Client: The target is a helix-turn-helix DNA-binding domain protein from Fromanvirus. Where does my 76-residue minibinder sit on it?

Target: MTAMLDVRPRARSTDPEASHDAAARLSTADTHCRALLEAFAVVAPEALTDVEAAELIGMDRVEAGRRGADLRAKGLIRWVLDRESGKPVRRYMESTGRRCGISKVTEQGLAFLAS

Starting binder: MTLMEEVKELLKKSELADDDKENFLDDLEHLEKEIKNAKSEEAKAKYAKEFTEIAEKMISLLKEIIEEEEEAEAAQ

Computed backbone of the complex, before any changes:
Amino acid sequence: MTAMLDVRPRARSTDPEASHDAAARLSTADTHCRALLEAFAVVAPEALTDVEAAELIGMDRVEAGRRGADLRAKGLIRWVLDRESGKPVRRYMESTGRRCGISKVTEQGLAFLAS
Amino acid sequence: MTLMEEVKELLKKSELADDDKENFLDDLEHLEKEIKNAKSEEAKAKYAKEFTEIAEKMISLLKEIIEEEEEAEAAQ
Repeated sequence: MTAMLDVRPRARSTDPEASHDAAARLSTADTHCRALLEAFAVVAPEALTDVEAAELIGMDRVEAGRRGADLRAKGLIRWVLDRESGKPVRRYMESTGRRCGISKVTEQGLAFLAS
Repeated sequence: MTLMEEVKELLKKSELADDDKENFLDDLEHLEKEIKNAKSEEAKAKYAKEFTEIAEKMISLLKEIIEEEEEAEAAQ
């Protein structure tokens, strides 16, 4: 058991059915964020696209993009930025036929996983 | 309103960082190009189906982001 979930559901709105659905989404999001963060940590110091990380853990790629945004906002992973443009370095992906930005786990992300 | 227009509207409304907004759009823009360039009706239908599925998932997740942002604001 991790300390990711408080002792009560987040069902504190006036609509119990809606509150339970929200709590279920938050619990799923936390689980997916941790799994995705672990994928980035496993390959450190190498970088991955969100799609590559999703493939490693069997996550839907749209979900991985959503969770990756959370991880970046929290500073647990970061874009690898092109020095000249300031934009994410992109990697061509044979599996999708498109270029995707790459990220690396941060020291904060590694510390989070160790706690 | 098209699915792409709806995704763009939800992205604009969200507080996601610009590079993350662009990351979402890259996926759909690529699929739009594949549909336009498809060499057969079968390939075109395949990419159009994928576009729809992806766009609908994004819309659902973006609405959740906006709800989370509204809930976080209310909790302050």

Consultant: Its second and third helices lie across an arginine-rich surface, spanning the target's helical residues Arg61, Val62, Arg66 and Arg72 and its strand residues Trp79, Arg90 and Arg98. All structures and binding changes here come from computation, with none measured.

Client: Each variant mutates the best binder so far, the incumbent. What does I65V do, in helix 3?

Consultant: Predicted affinity is higher, making this the incumbent. Valine rests against the target's Arg66 just as isoleucine did. The smaller side chain may fit more comfortably, but the contacts show no clear cause.

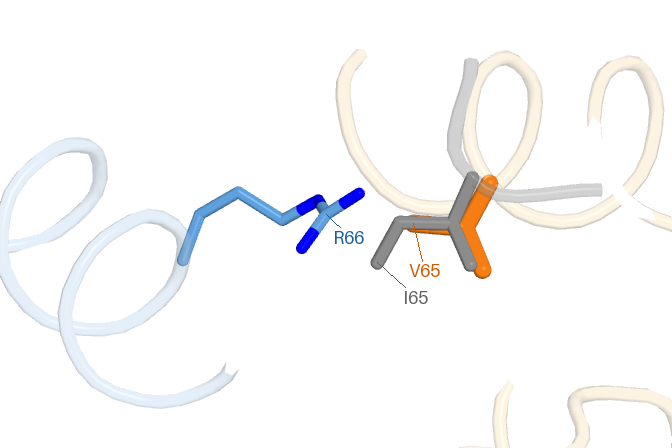
I65V beside the target's Arg66, with the old side chain gray, the new one orange and target residues blue. The close-ups each come from a single predicted structure, whose polar contacts are dashed; the text goes by what most predictions agree on, which may be fewer bonds.

Client: How about E22Y, L31M and L61F?

Consultant: The modelled interaction gets much weaker, so the incumbent stays. Tyr22 merely leans on the target's Arg90 where glutamate formed a salt bridge, and the binder's Asp26 loses its bridge there too. Phe61 adds target Glu63 to leucine's contacts, while position 31 remains peripheral. Lost charge pairing or added bulk could be responsible.

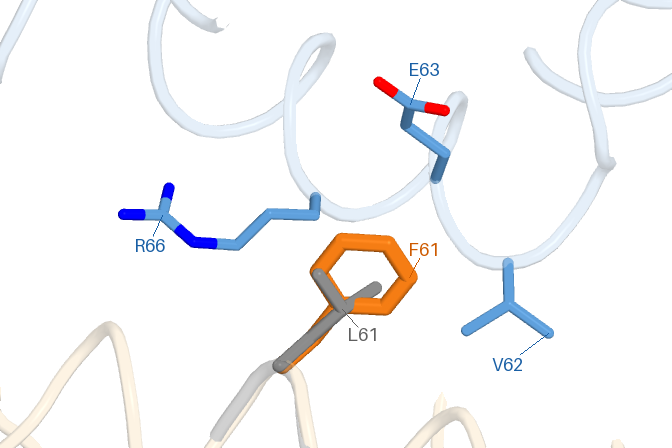
L61F near target Val62, Glu63 and Arg66, with the old binder laid onto the new pose.

Client: And D19F, A48S and L61M?

Consultant: That variant is a better predicted binder, and all three carry forward. Phe19, in helix 2, meets the target's Trp79 and Pro88 as aspartate did, but an aromatic ring plausibly suits those nonpolar surfaces better. Met61 keeps leucine's contacts with target Val62 and Arg66, the binder's Met58 now reaches Val62, and position 48 stays off the interface. No mutation can claim the gain alone.

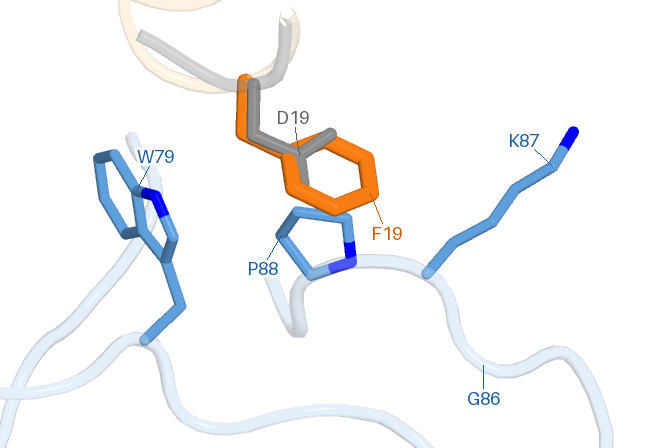
D19F among target Trp79, Gly86, Lys87 and Pro88.

Client: What happens with H30N and I54F?

Consultant: It is predicted to bind more weakly, and is dropped. His30 hydrogen-bonded to the target backbone at Thr96 and Gly97, whereas the shorter asparagine only touches target Arg98. Phe54 keeps isoleucine's partners, target Arg61 and Val62, but the binder's Asp27 loses its bridge to Arg61. Either mutation could contribute.

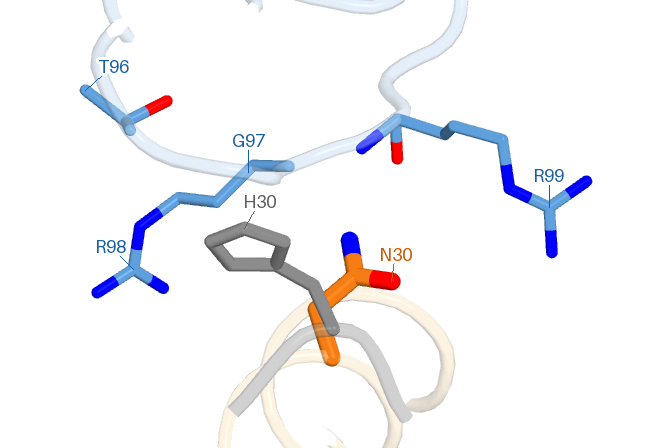
H30N beside target Thr96, Gly97, Arg98 and Arg99.

Client: Take N23A, D26E and M61Q.

Consultant: This one is far less likely to bind, by the model, and no reliable pose emerges. In the incumbent, which stays, Asn23 touches target Trp79 and hydrogen-bonds to the Gly101 backbone, while Asp26 pairs with target Arg90. Alanine cannot make that side-chain hydrogen bond, and polar glutamine may suit target Val62 less than methionine does.

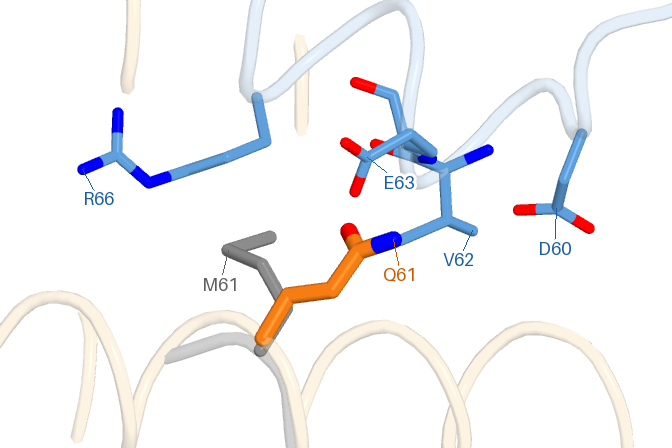
M61Q near target Val62 and Arg66, with the variant laid onto the earlier pose.

Client: What about F19G with E69D?

Consultant: Predicted affinity is lower, so neither is kept. Glycine only grazes the target's Trp79, where phenylalanine covered both it and Pro88. Position 69 has no steady contact either way, which points toward the missing ring, or glycine loosening the helix.

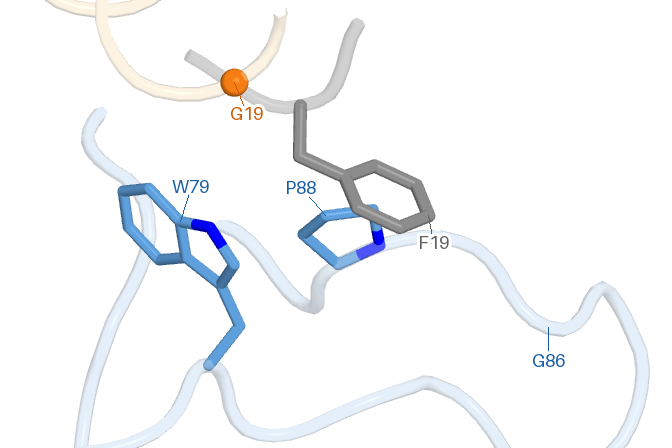
F19G near target Trp79, Gly86 and Pro88.

Client: And D27Q, I54L and K57F?

Consultant: They make a much poorer predicted binder and are discarded. Asp27 bridged the target's Arg61 and Arg98; neutral glutamine hardly reaches Arg61, and the binder's Glu50 loses both arginines too. Leu54 and Phe57 touch only target Val62, giving up Arg61 and Asp60 respectively. The broken charge network is a likely cause.

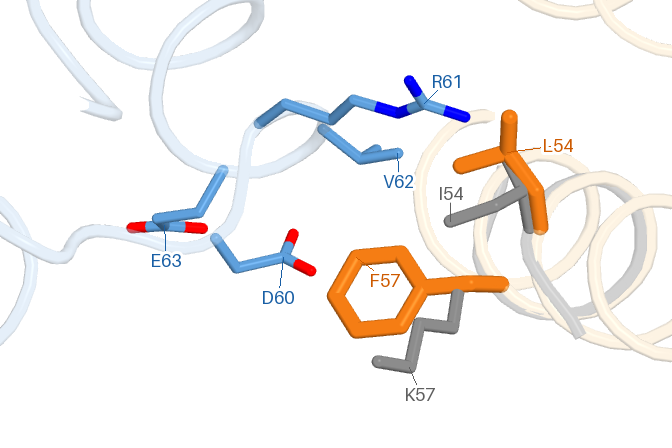
K57F and I54L near target Asp60, Arg61 and Val62, with the old binder laid onto the new pose.

Client: What does D20N do alone?

Consultant: The modelled interaction gets far weaker, with no dependable pose, so Asp20 stays. It sits against the target's Ala69 and forms a salt bridge with Arg72. Asparagine is nearly the same size but uncharged, suggesting that the charge is what matters.

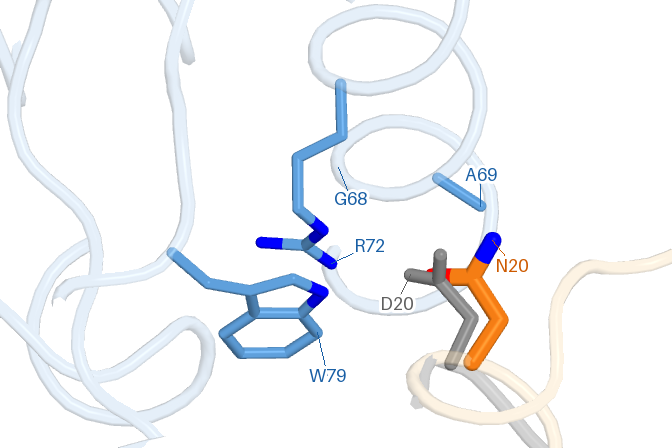
D20N near target Ala69 and Arg72, with the variant laid onto the earlier pose.

Client: How do L31W, I54Y and M61Q fare?

Consultant: Predicted affinity is much lower, and the incumbent stands. Without a trustworthy pose, I can only infer why. Large rings replacing the marginal Leu31 and the well-seated Ile54 may crowd the area around target Arg61, and glutamine again puts a polar group by target Val62.

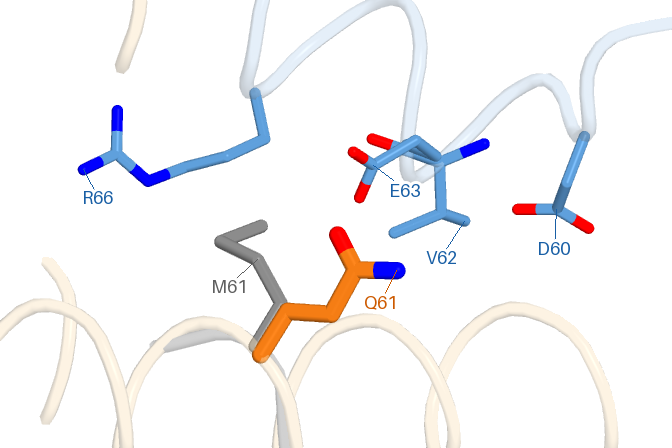
M61Q beside target Val62 and Arg66, with this variant laid onto the earlier pose.

Client: What about E68A, toward the end of helix 3?

Consultant: It is predicted to bind far more weakly, and the model cannot place it with confidence. Glu68, which stays, forms a salt bridge with the target's Arg66. Alanine has neither the reach nor the charge, so this pairing looks like an anchor.

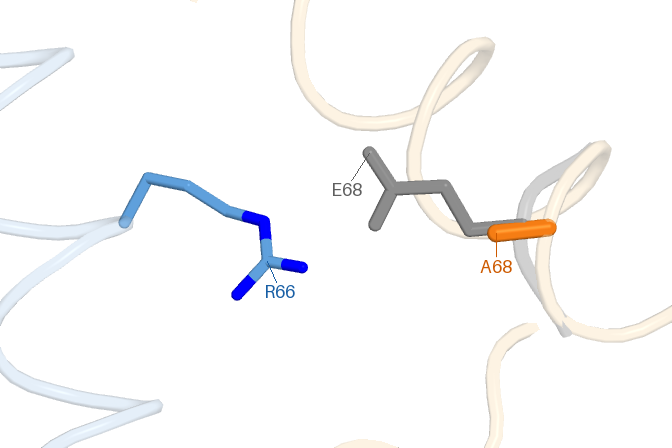
E68A near target Arg66, with the variant laid onto the earlier pose.

Client: And D20L, F24T and L31Q?

Consultant: By the model, that variant is much less likely to bind. It has no convincing pose and is set aside. Leucine removes the charge facing target Arg72, threonine replaces the ring lying on target Gly65, and Leu31 had little contact to lose. Given D20N, the first mutation might suffice.

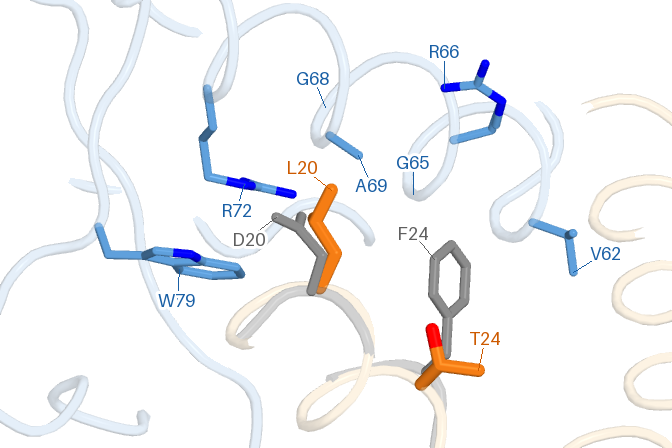
D20L and F24T near target Gly65, Ala69 and Arg72, with the variant laid onto the earlier pose.

Client: What comes of K12A with N23E?

Consultant: The modelled interaction gets stronger, giving a new incumbent. Glu23 keeps asparagine's contacts with target Trp79 and the Gly101 backbone, and adds a salt bridge to Arg90, which the binder's Glu22 gives up. Position 12, in helix 1, has no steady target contact. Glu23 is the more obvious explanation, though it is not tested alone.

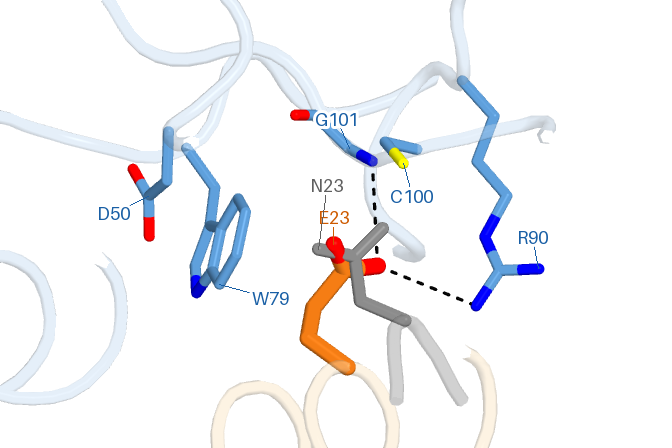
N23E among target Trp79, Arg90, Cys100 and Gly101.

Client: Consider F19P, D20H and D27T.

Consultant: Predicted affinity is far lower, no credible pose appears, and nothing carries forward. The acids facing target Arg72, Arg61 and Arg98 disappear together with the ring on Trp79. Proline may also distort helix 2.

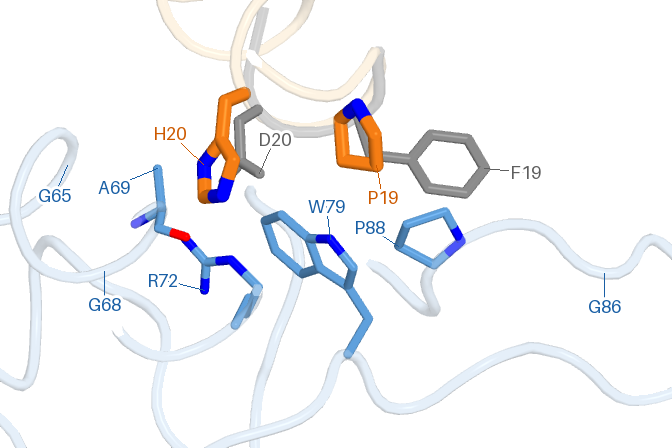
D20H and F19P near target Arg72, Trp79 and Pro88, with the variant laid onto the earlier pose.

Client: And F19S with K57N?

Consultant: This is a far poorer predicted binder, with an uncertain pose, so it is dropped. Small, polar serine cannot replace phenylalanine's cover of target Trp79, Lys87 and Pro88. Asparagine removes the charge that pairs with target Asp60. The pair leaves the blame unresolved.

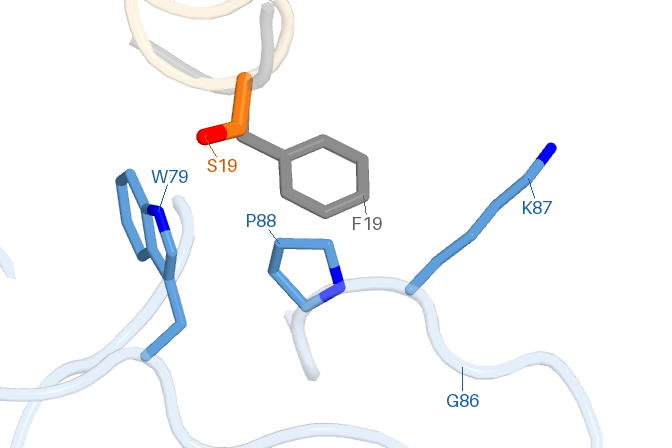
F19S near target Trp79, Lys87 and Pro88, with the variant laid onto the earlier pose.

Client: What does K57T do by itself?

Consultant: Predicted affinity is about the same, so the incumbent remains. Threonine keeps the contact with target Val62 but loses lysine's salt bridge to Asp60. That bridge appears dispensable, and its loss alone probably does not explain the earlier variants at position 57.

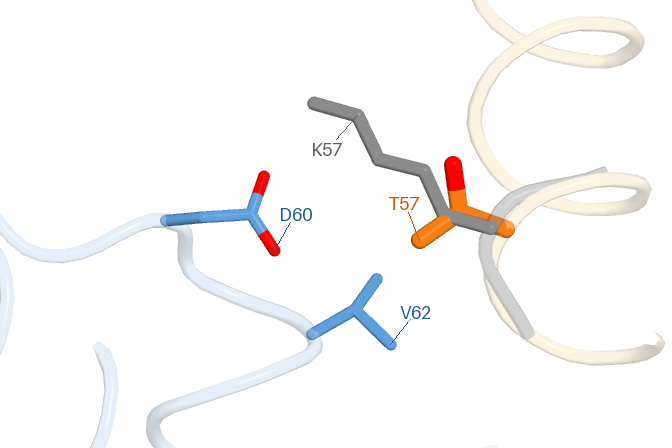
K57T beside target Asp60 and Val62.

Client: And D26L?

Consultant: The modelled interaction is essentially unchanged, and Asp26 is retained. Leucine only brushes the target's Arg90, where aspartate formed a salt bridge. The binder's Glu23 still pairs with that arginine, perhaps making another acid redundant.

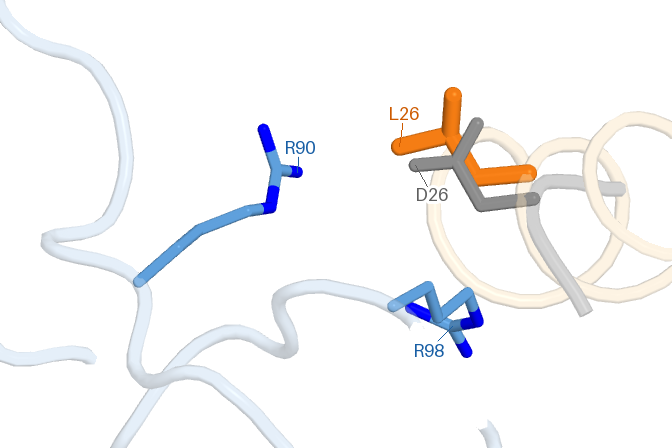
D26L near target Arg90 and Arg98.

Client: How about E23M, D26E and V65I?

Consultant: It is predicted to bind about as tightly, so the incumbent holds. Met23 gives up the bonds to target Arg90 and Gly101 but lies against Trp79 and Cys100. Glu26 keeps the Arg90 bridge and the binder's Glu22 regains one, possibly compensating. Ile65 touches target Arg66 as valine did.

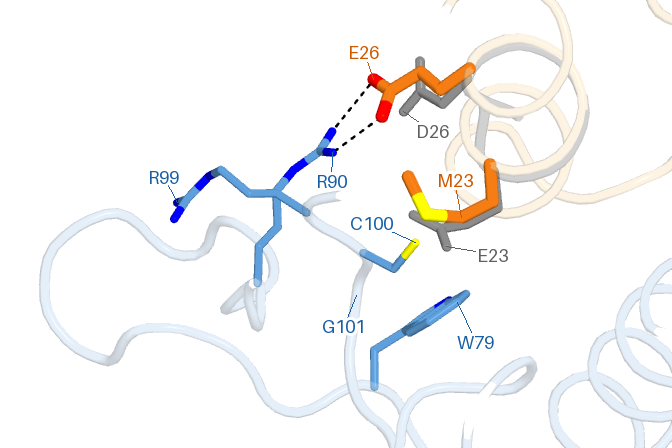
E23M and D26E near target Trp79, Arg90, Cys100 and Gly101.

Client: Which design comes out best overall?

Consultant: The one carrying K12A, D19F, N23E, A48S, L61M and I65V. Its predicted affinity is far higher than the starting binder's, and its modelled interface is confident.

Final binder: MTLMEEVKELLAKSELADFDKEEFLDDLEHLEKEIKNAKSEEAKAKYSKEFTEIAEKMISMLKEVIEEEEEAEAAQ

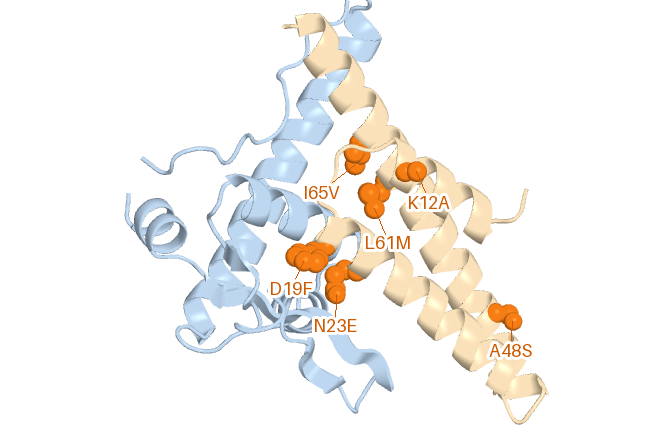
The final complex, with the target pale blue, the binder pale orange and side chains that differ from the start as orange spheres.

Client: So what does this target want from a binder?

Consultant: The predictions favor acids facing its arginines. The clearest cases are binder Asp20 against Arg72 and Glu68 against Arg66. Asp27 against Arg61 and Arg98 also looks important, though it only changes alongside other mutations. Target Arg90 seems to want an acid nearby, with some freedom among binder positions 22, 23 and 26.

They also favor an aromatic ring at binder position 19 over target Trp79 and Pro88, aliphatic side chains at 54, 61 and 65 along target Val62 and Arg66, and keeping Phe24 and His30. Position 57 tolerates threonine. Avoid neutralizing the anchoring acids or shrinking Phe19, and be wary of large rings at 54 or 61 and glutamine at 61, although those cautions rest on combined mutations.